A nanobody against a mannose-6-phosphate isomerase domain protein

The target was a mannose-6-phosphate isomerase type II C-terminal domain-containing protein, possibly just one domain of it. The site combined a group of strands with neighbouring loops.

Target sequence: MTKEVKIEKDLSRPWGGFVKFIENKPCTVKILQIKKGESLSLQSHKLREEFWYVVSGKIRVTIGKSLKSLKKKILKEGQFISVPKNFLHRIEAVENSKILEISIGRFKENDEIRYEDKYGRK

Starting nanobody: EVQLVESGGGVVQPGRSLRLSCAASGFTPIDSVDHWVRQAPGKGLEWIGNIDRDGTTKYNPSLKSLVTISRDDSTNTLYLQMNSLRAEDTAIYYCARLALSPLDELVFSLEWSWGKGTLVTVSS

Structure prediction before any mutation:
């Protein structure tokens, strides 16, 4: 059952506003620096959901519920994408790109499934 | 993409009133706050006030007795009513929007959008 992505936010502050990705839950936060033309593995995981925020650059995200339903989406600076649990996903850098990755949920080493890898890993 | 276009500027006499409009087009935001800002010749930006999606307004305390901000959601148009205009109200008036916009079912943007401004000249 696919549910709508809900984004917590408050845009009415005197100084502007915010989007809230996570509050008081286990998470892993990373900065990904990806060279132009490089990509990460196509993968999925069931215990984690993620957000990817483009700090700088431009990326192509391949994402979908299954290998035959993959779609490609272009994101540029200031945009972000929700990666639900169990979705296949991959980042490819159209330009040198810096991405804030927020992984929400429990990390387990065997939770990740890799489907293809530009560099030969499985 | 969101575009904002101001209109209604021009030359007015001191003491008169003027209503500016800001038409918005583009993606319908999940949430947004709309602002009016002005810049007098040779000066920095001065915040006038804002209105949120619920219709709640906030104003620069030094201007609040002279201005009213409103919005017509059916036409996606923001308004600034200005009364008792003075020479020091001569400025370029801008609308700006901070918005969380859905670009598709999984992709979102949080960004400011600014109009190009409309000139108001208060002169005898």
């Amino acid at each position: 059952m696919t549910k709508e992505v809900k984004i917590e936010k408050d845009l009415s502050r005197p100084w502007g506003g915010f989007v809230k990705f996570i509050e008081n839950k286990p998470c892993t936060v990373k900065i990904l620096q990806i060279k132009k033309g490089e990509s990460l593995s196509l993968q999925s995981h069931k215990l984690r959901e993620e957000f990817w925020y483009v700090v700088s650059g431009k990326i192509r995200v391949t994402i979908g519920k299954s290998l035959k339903s993959l779609k490609k989406k272009i994101l540029k600076e200031g945009q972000f994408i929700s990666v639900p649990k169990n979705f296949l996903h991959r980042i490819e850098a159209v330009e040198n790109s810096k991405i804030l990755e927020i992984s929400i949920g429990r990390f387990k080493e065997n939770d990740e499934i890799r489907y293809e890898d530009k560099y030969g890993r499985k | 993409e969101v575009q904002l276009v101001e209109s209604g500027g021009g030359v007015v006499q001191p003491g008169r009133s003027l209503r500016l409009s800001c038409a918005a087009s583009g993606f319908t935001p999940i949430d947004s706050v709309d602002h009016w800002v002005r810049q007098a010749p040779g000066k920095g930006l001065e915040w006038i006030g804002n209105i949120d999606r619920d219709g709640t307004t906030k104003y620069n305390p030094s201007l609040k007795s002279l201005v009213t901000i409103s919005r017509d959601d059916s036409t996606n148009t923001l308004y600034l009513q200005m009364n008792s205009l003075r020479a020091e109200d001569t400025a370029i008036y801008y609308c700006a929007r901070l918005a969380l916009s859905p670009l598709d079912e999984l992709v979102f943007s949080l960004e400011w959008s600014w109009g190009k401004g409309t000139l108001v000249t208060v002169s005898s």

Residues are numbered sequentially along each chain, not by an antibody scheme. At the start, the binder's CDR3 lay along the target's strands, pairing with the backbone of Phe80 and Ser82, while CDR1 and CDR2 met the target loop carrying Lys9, Leu11 and Ser12. All structures and outcomes here were computed, not measured. Each trial altered the best design so far, called the template.

Modeling suggested that with Val107Tyr, the first trial, the binder lost affinity. This CDR3 valine had rested against the target's Lys73, Leu75 and Ile81. Tyrosine also reached Val61 and Ile63, but binder Asp104 lost its salt bridge to target Lys73 and binder Leu106 lost some packing. The ring probably crowded its neighbours, and valine stayed.

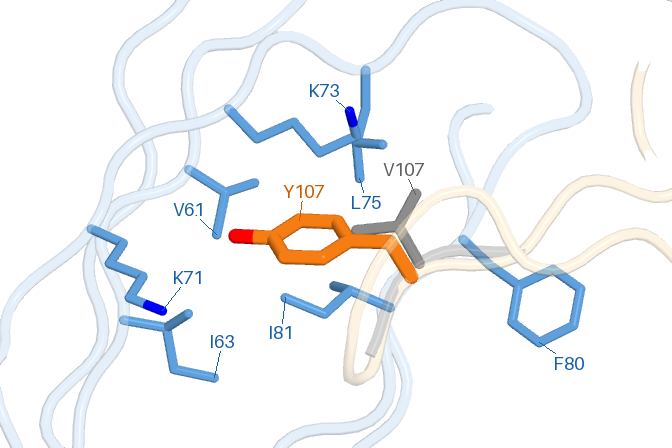
Val107Tyr near target Ile63, Lys73, Leu75 and Ile81, with the old side chain gray, the new one orange and target residues blue. Dashes in these pictures mark polar contacts in a single prediction; the text goes by what most predictions agree on, which may be fewer bonds.

The modeled complex suggested that Asp52Thr, in CDR2, left binding about the same. Aspartate and threonine both only grazed the target's Ser12, so there seemed little to gain or lose. The template kept aspartate.

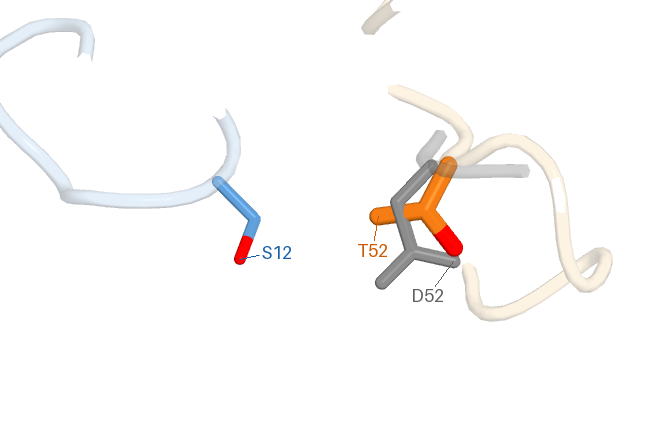
Asp52Thr beside target Ser12.

With Leu103Asp in CDR3, the binder was predicted to bind better. Leucine had leaned on the target's Gln79, which aspartate hardly reached. The gains lay elsewhere: binder Asp31 formed a salt bridge with target Lys9, and binder Asn50 and Lys58 gained hydrogen bonds to target Ser12. The local contacts did not explain these distant effects. Asp103 entered the template.

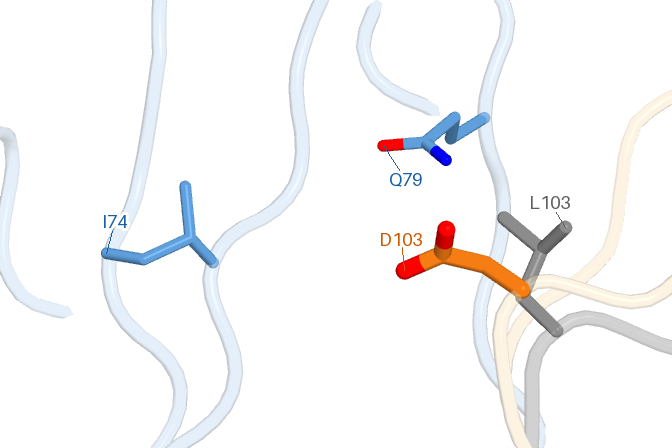
Leu103Asp with target Ile74 and Gln79.

Leu106Tyr left the nanobody a weaker predicted binder. Tyrosine preserved the backbone hydrogen bond to the target's Ser82 and the packing against Ile63 and Ile81, and added Lys73 and Phe87. These contacts gave no clear reason for the loss, though a rigid ring with a polar tip may have fitted less comfortably. Leucine stayed.

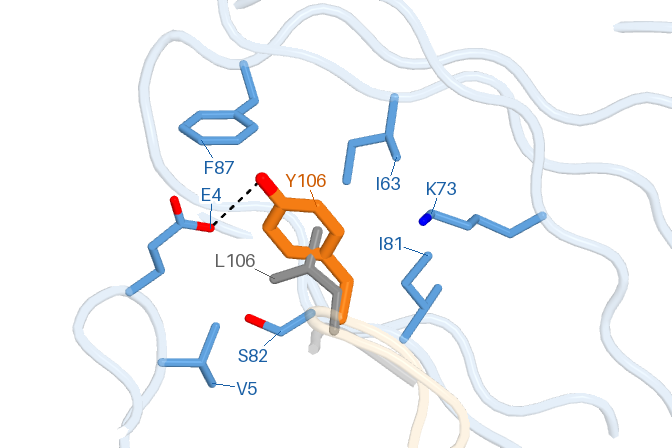
Leu106Tyr among target Ile63, Lys73, Ile81, Ser82 and Phe87.

Upon Asp31Tyr, His35Val and Trp112His together, modeling suggested a large loss of affinity. In the template, Asp31 had paired with target Lys9, His35 had skirted target Leu11, Arg13 and Pro14, and Trp112 had covered target Gly16. The variant could not be placed reliably, so its contacts were unknown and no single change could be blamed. None was kept.

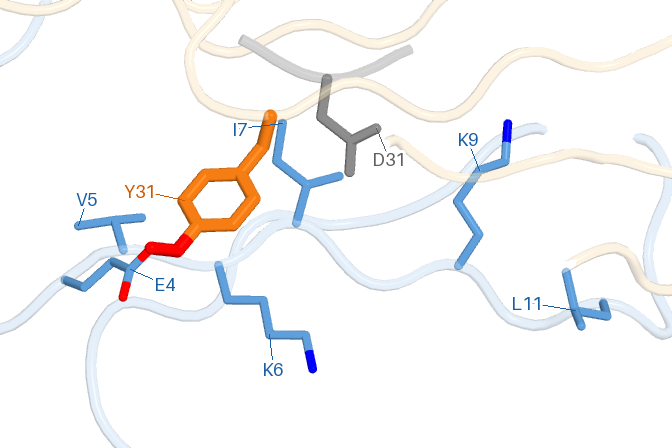
Asp31Tyr with target Ile7, Lys9 and Leu11.

The modeled complex indicated that Pro102Leu tightened binding. Neither residue made lasting contact with the target, but the CDR3 neighbours responded. Binder Asp103 gained a hydrogen bond to target Gln79, and binder Glu105 gained a salt bridge to target Lys71 and a backbone hydrogen bond to Lys73. Proline restricts the backbone, so replacing it may have let the loop settle. Leu102 was carried forward.

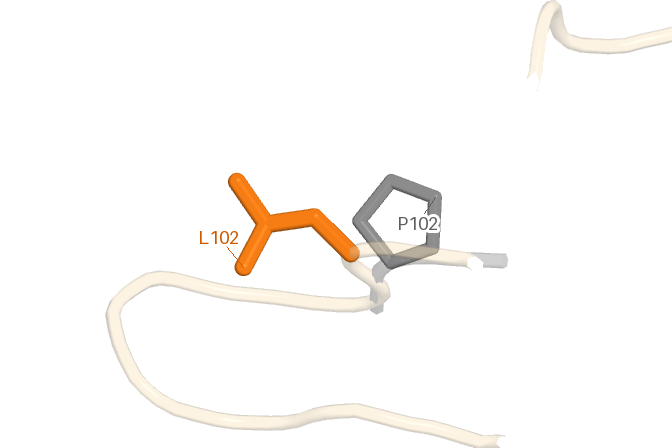
Pro102Leu, with no target residue near enough to be drawn.

With Lys58Arg, Leu106Phe and Phe108Ile, the binder was expected to bind far worse. Arginine lost lysine's hydrogen bonds to target Ser12, and position 106 lost its backbone pairing with target Ser82. Isoleucine held on to target Phe80 but gave up Val5 and Ile7. Disturbed strand pairing was a plausible cause, though the trial could not separate the changes. The template stood.

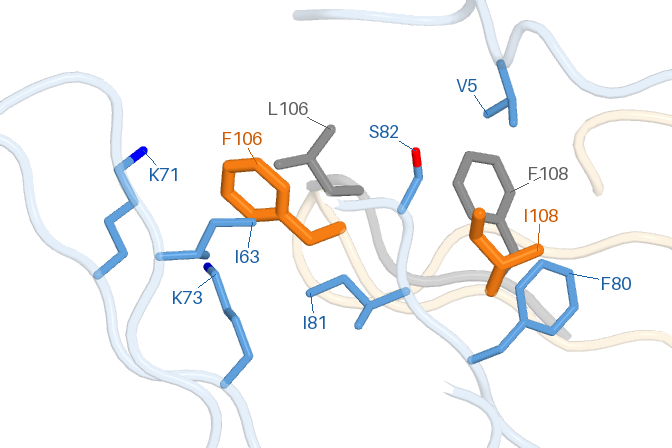
Leu106Phe and Phe108Ile near target Ile63, Lys73, Phe80, Ile81 and Ser82.

Phe108Tyr left the nanobody about as good a binder in the prediction. Tyrosine no longer touched the target's Val5, but it lay against Ile7 and Phe80 and kept the backbone hydrogen bond to Phe80. The added hydroxyl seemed to be tolerated, and the template kept phenylalanine.

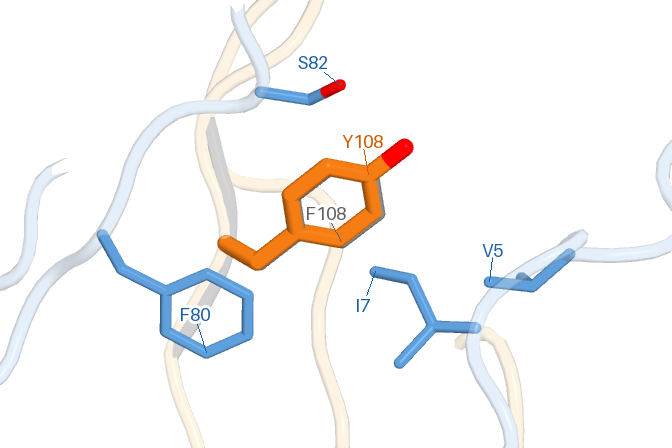
Phe108Tyr with target Val5, Ile7, Phe80 and Ser82.

Modeling suggested that upon Asn50Leu the binder roughly retained its affinity. This CDR2 position exchanged a hydrogen bond to the backbone of target Ser12 for packing against that residue, and binder Lys58 lost a hydrogen bond there too. New packing may have offset the polar losses. The template did not change.

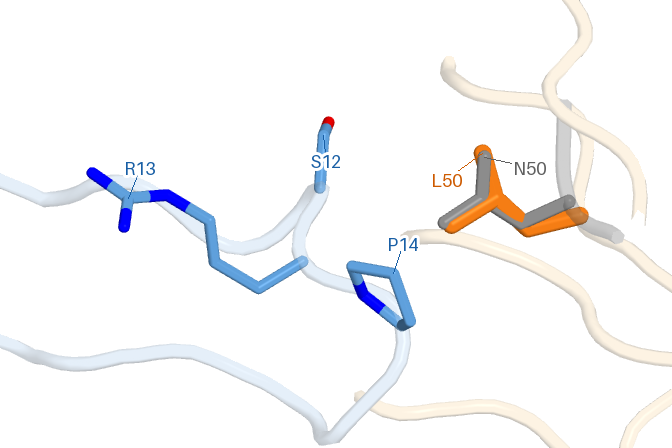
Asn50Leu beside target Ser12, Arg13 and Pro14.

In the modeled complex, Asp31Thr loosened binding. Threonine still sat against the target's Lys9 and Leu11, but a neutral side chain could not keep the salt bridge to Lys9. That pointed to the charge pair as a useful part of this CDR1 contact, and aspartate stayed.

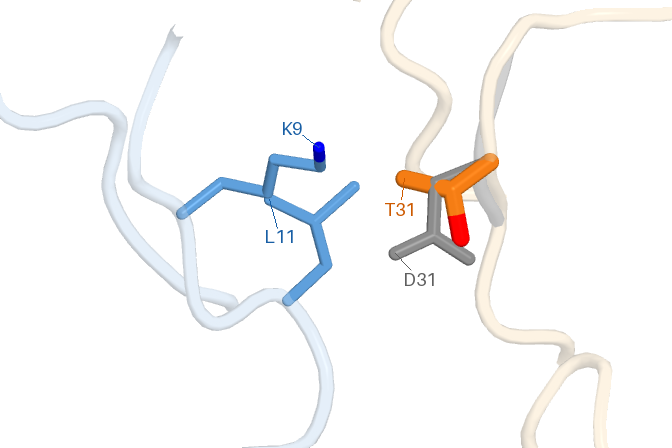
Asp31Thr with target Lys9 and Leu11.

With Phe108Met, the binder was predicted to bind about equally well. Methionine kept the backbone bond and packing with the target's Phe80, and touched Ile81 in place of Val5 and Ile7. A flexible hydrophobic chain could apparently stand in for the ring, but it was not adopted.

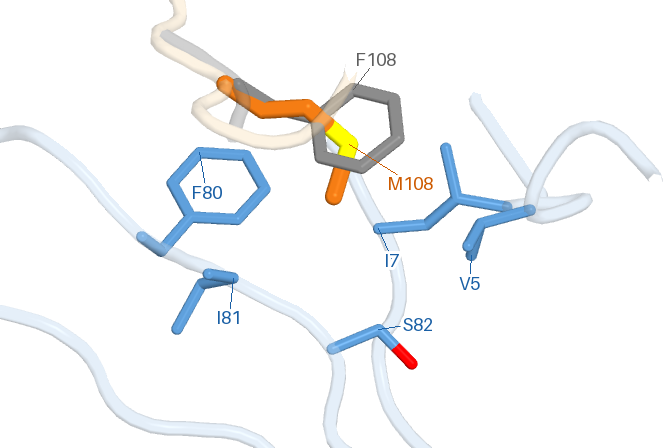
Phe108Met among target Val5, Ile7, Phe80 and Ile81.

Asp103Leu made the nanobody a weaker binder in the model. Restoring the original leucine replaced the hydrogen bond to target Gln79 with simple packing. Binder Asn50 and Lys58 also lost hydrogen bonds to target Ser12, and binder Trp47 left target Pro14. This agreed with the earlier trial in the opposite direction, and aspartate remained.

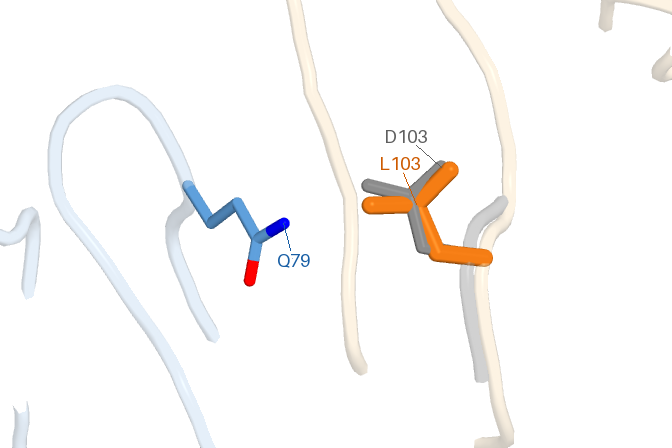
Asp103Leu beside target Gln79.

Modeling suggested that Leu110Phe cost the binder affinity. Leucine had nestled against the target's Leu11, Phe18 and Val19. Phenylalanine kept these and added Gly17, while binder Lys58 lost a hydrogen bond to target Ser12. The larger ring may have shifted the fit along this target loop. Leucine was retained.

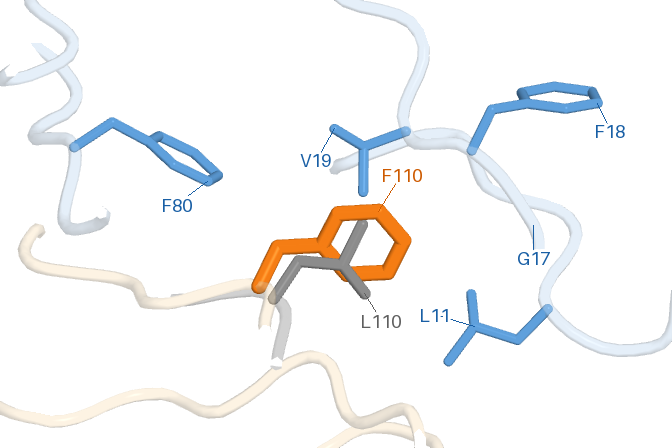
Leu110Phe among target Leu11, Gly17, Phe18 and Val19.

The modeled complex suggested that Lys58Arg alone made little difference to binding. Arginine lay against target Ser12 without lysine's hydrogen bonds, so those bonds appeared replaceable. It also hinted that the earlier loss with Leu106Phe and Phe108Ile owed more to those CDR3 changes. Lysine stayed.

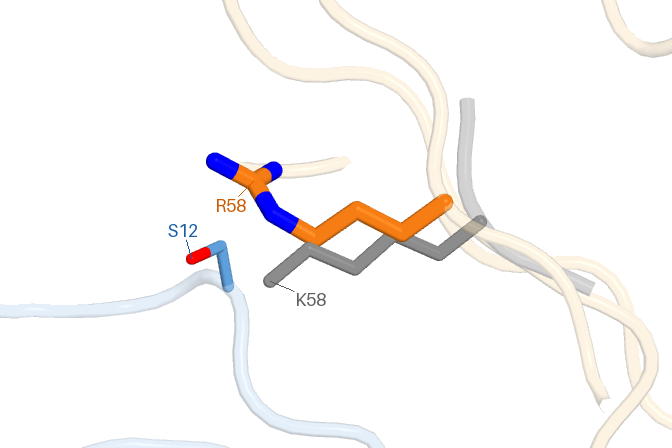
Lys58Arg beside target Ser12.

With Asp31Glu, Ser32Arg and Leu110Ile, the binder was expected to bind worse. Glutamate kept the charge but lost the salt bridge to target Lys9. Arginine found no stable partner where serine had brushed target Leu11, and isoleucine kept target Val19 while losing Leu11 and Phe18. Any of these might have contributed, and all were dropped.

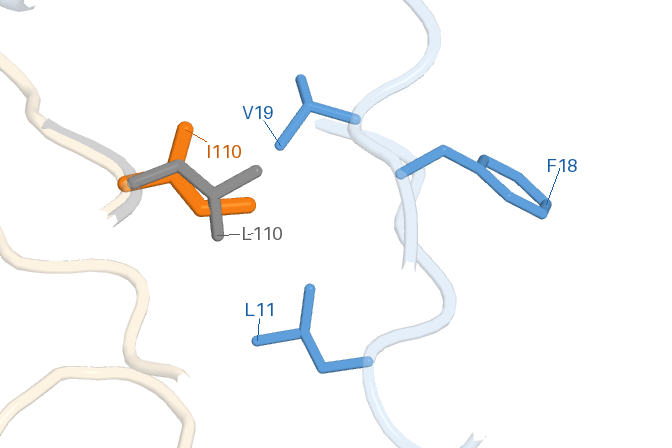
Leu110Ile with target Leu11, Phe18 and Val19.

Val107Phe left the nanobody a far weaker predicted binder. The ring reached target Ile63, but the binder's acidic residues rearranged. Asp103 switched from target Gln79 to Lys73, while binder Asp104 and Glu105 lost their salt bridges to target Lys73 and Lys71. As with tyrosine, bulk here seemed to upset the nearby charge pairs. Valine stayed.

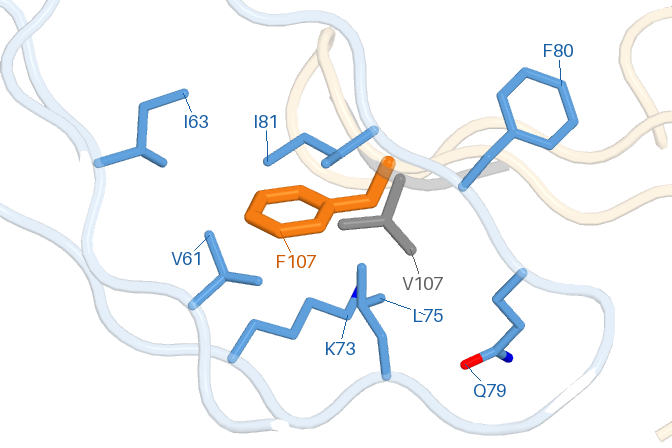
Val107Phe among target Ile63, Lys73, Leu75, Gln79 and Ile81.

Modeling suggested that upon Asn50Leu, Asp52Asn and Phe108Tyr the binder gained affinity. Leu50 packed against target Ser12, and Asn52 made a hydrogen bond to it where aspartate had had no lasting contact. Binder Tyr108 held target Ile7 and Phe80, and binder His35 settled onto target Pro14. Asn50Leu and Phe108Tyr had each been neutral alone, but Asp52Asn was never tried alone, so the gain could have come from it or from the combination. All three entered the template.

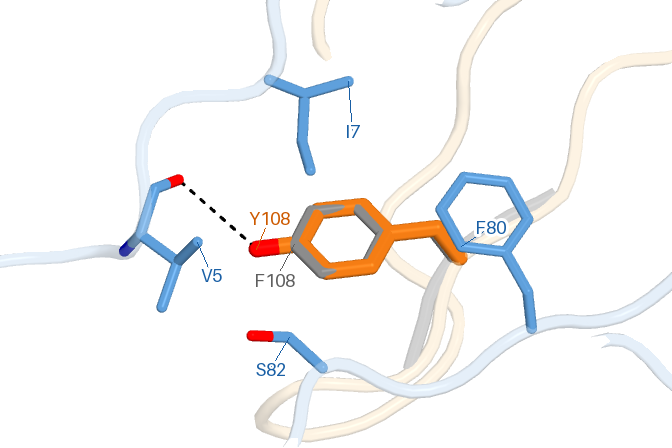
Phe108Tyr near target Val5, Ile7, Phe80 and Ser82.

The modeled complex indicated that Tyr108Arg loosened binding greatly. Arginine kept the contacts with target Ile7 and Phe80, including the backbone bond, but binder Asp103 lost its hydrogen bond to target Gln79, and binder Glu105 its bonds to target Lys71 and Lys73. A positive charge probably suited this hydrophobic patch poorly. Tyrosine stayed.

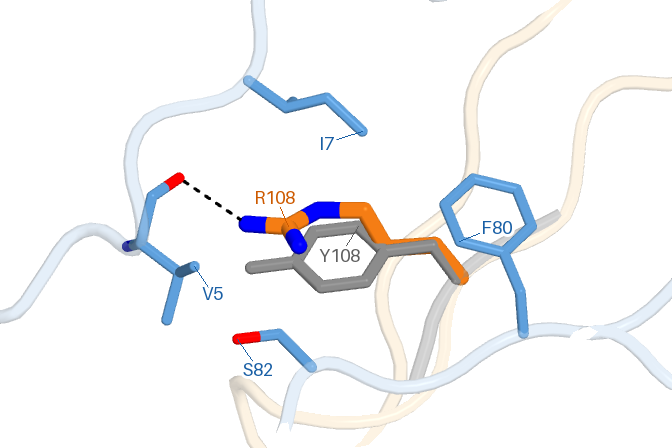
Tyr108Arg with target Val5, Ile7, Phe80 and Ser82.

The best design overall carried Asn50Leu, Asp52Asn, Pro102Leu, Leu103Asp and Phe108Tyr. It was predicted to bind far better than the starting nanobody, and its interface was modeled with confidence.

Final sequence: EVQLVESGGGVVQPGRSLRLSCAASGFTPIDSVDHWVRQAPGKGLEWIGLINRDGTTKYNPSLKSLVTISRDDSTNTLYLQMNSLRAEDTAIYYCARLALSLDDELVYSLEWSWGKGTLVTVSS

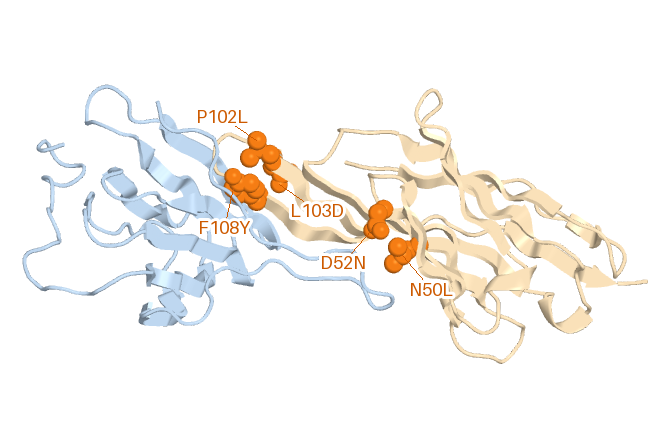
The whole final complex, with the target pale blue, the binder pale orange and side chains that differ from the start as orange spheres.

So what did this target want from a binder? Along the strands, the predictions favored a CDR3 whose positions 106 and 108 paired with the backbone of target Ser82 and Phe80. They favored leucine at 106, a small valine at 107, and a large, mostly hydrophobic side chain at 108, where phenylalanine, tyrosine and methionine all served. Just before that stretch, they preferred leucine to proline at 102, followed by acidic residues at 103 to 105 facing the target's Gln79, Lys73 and Lys71.

At the target's loop, the predictions favored binder Asp31 opposite target Lys9 and binder Leu110 against target Leu11, Phe18 and Val19. CDR2 was more forgiving, with Leu50, Asn52 and Lys58 gathered around target Ser12 in the best design. The predictions argued against aromatic rings at binder positions 106, 107 and 110, arginine at 108, and giving up the salt bridge at 31. Several larger side chains touched more of the target and still lowered predicted affinity, often while polar contacts elsewhere gave way.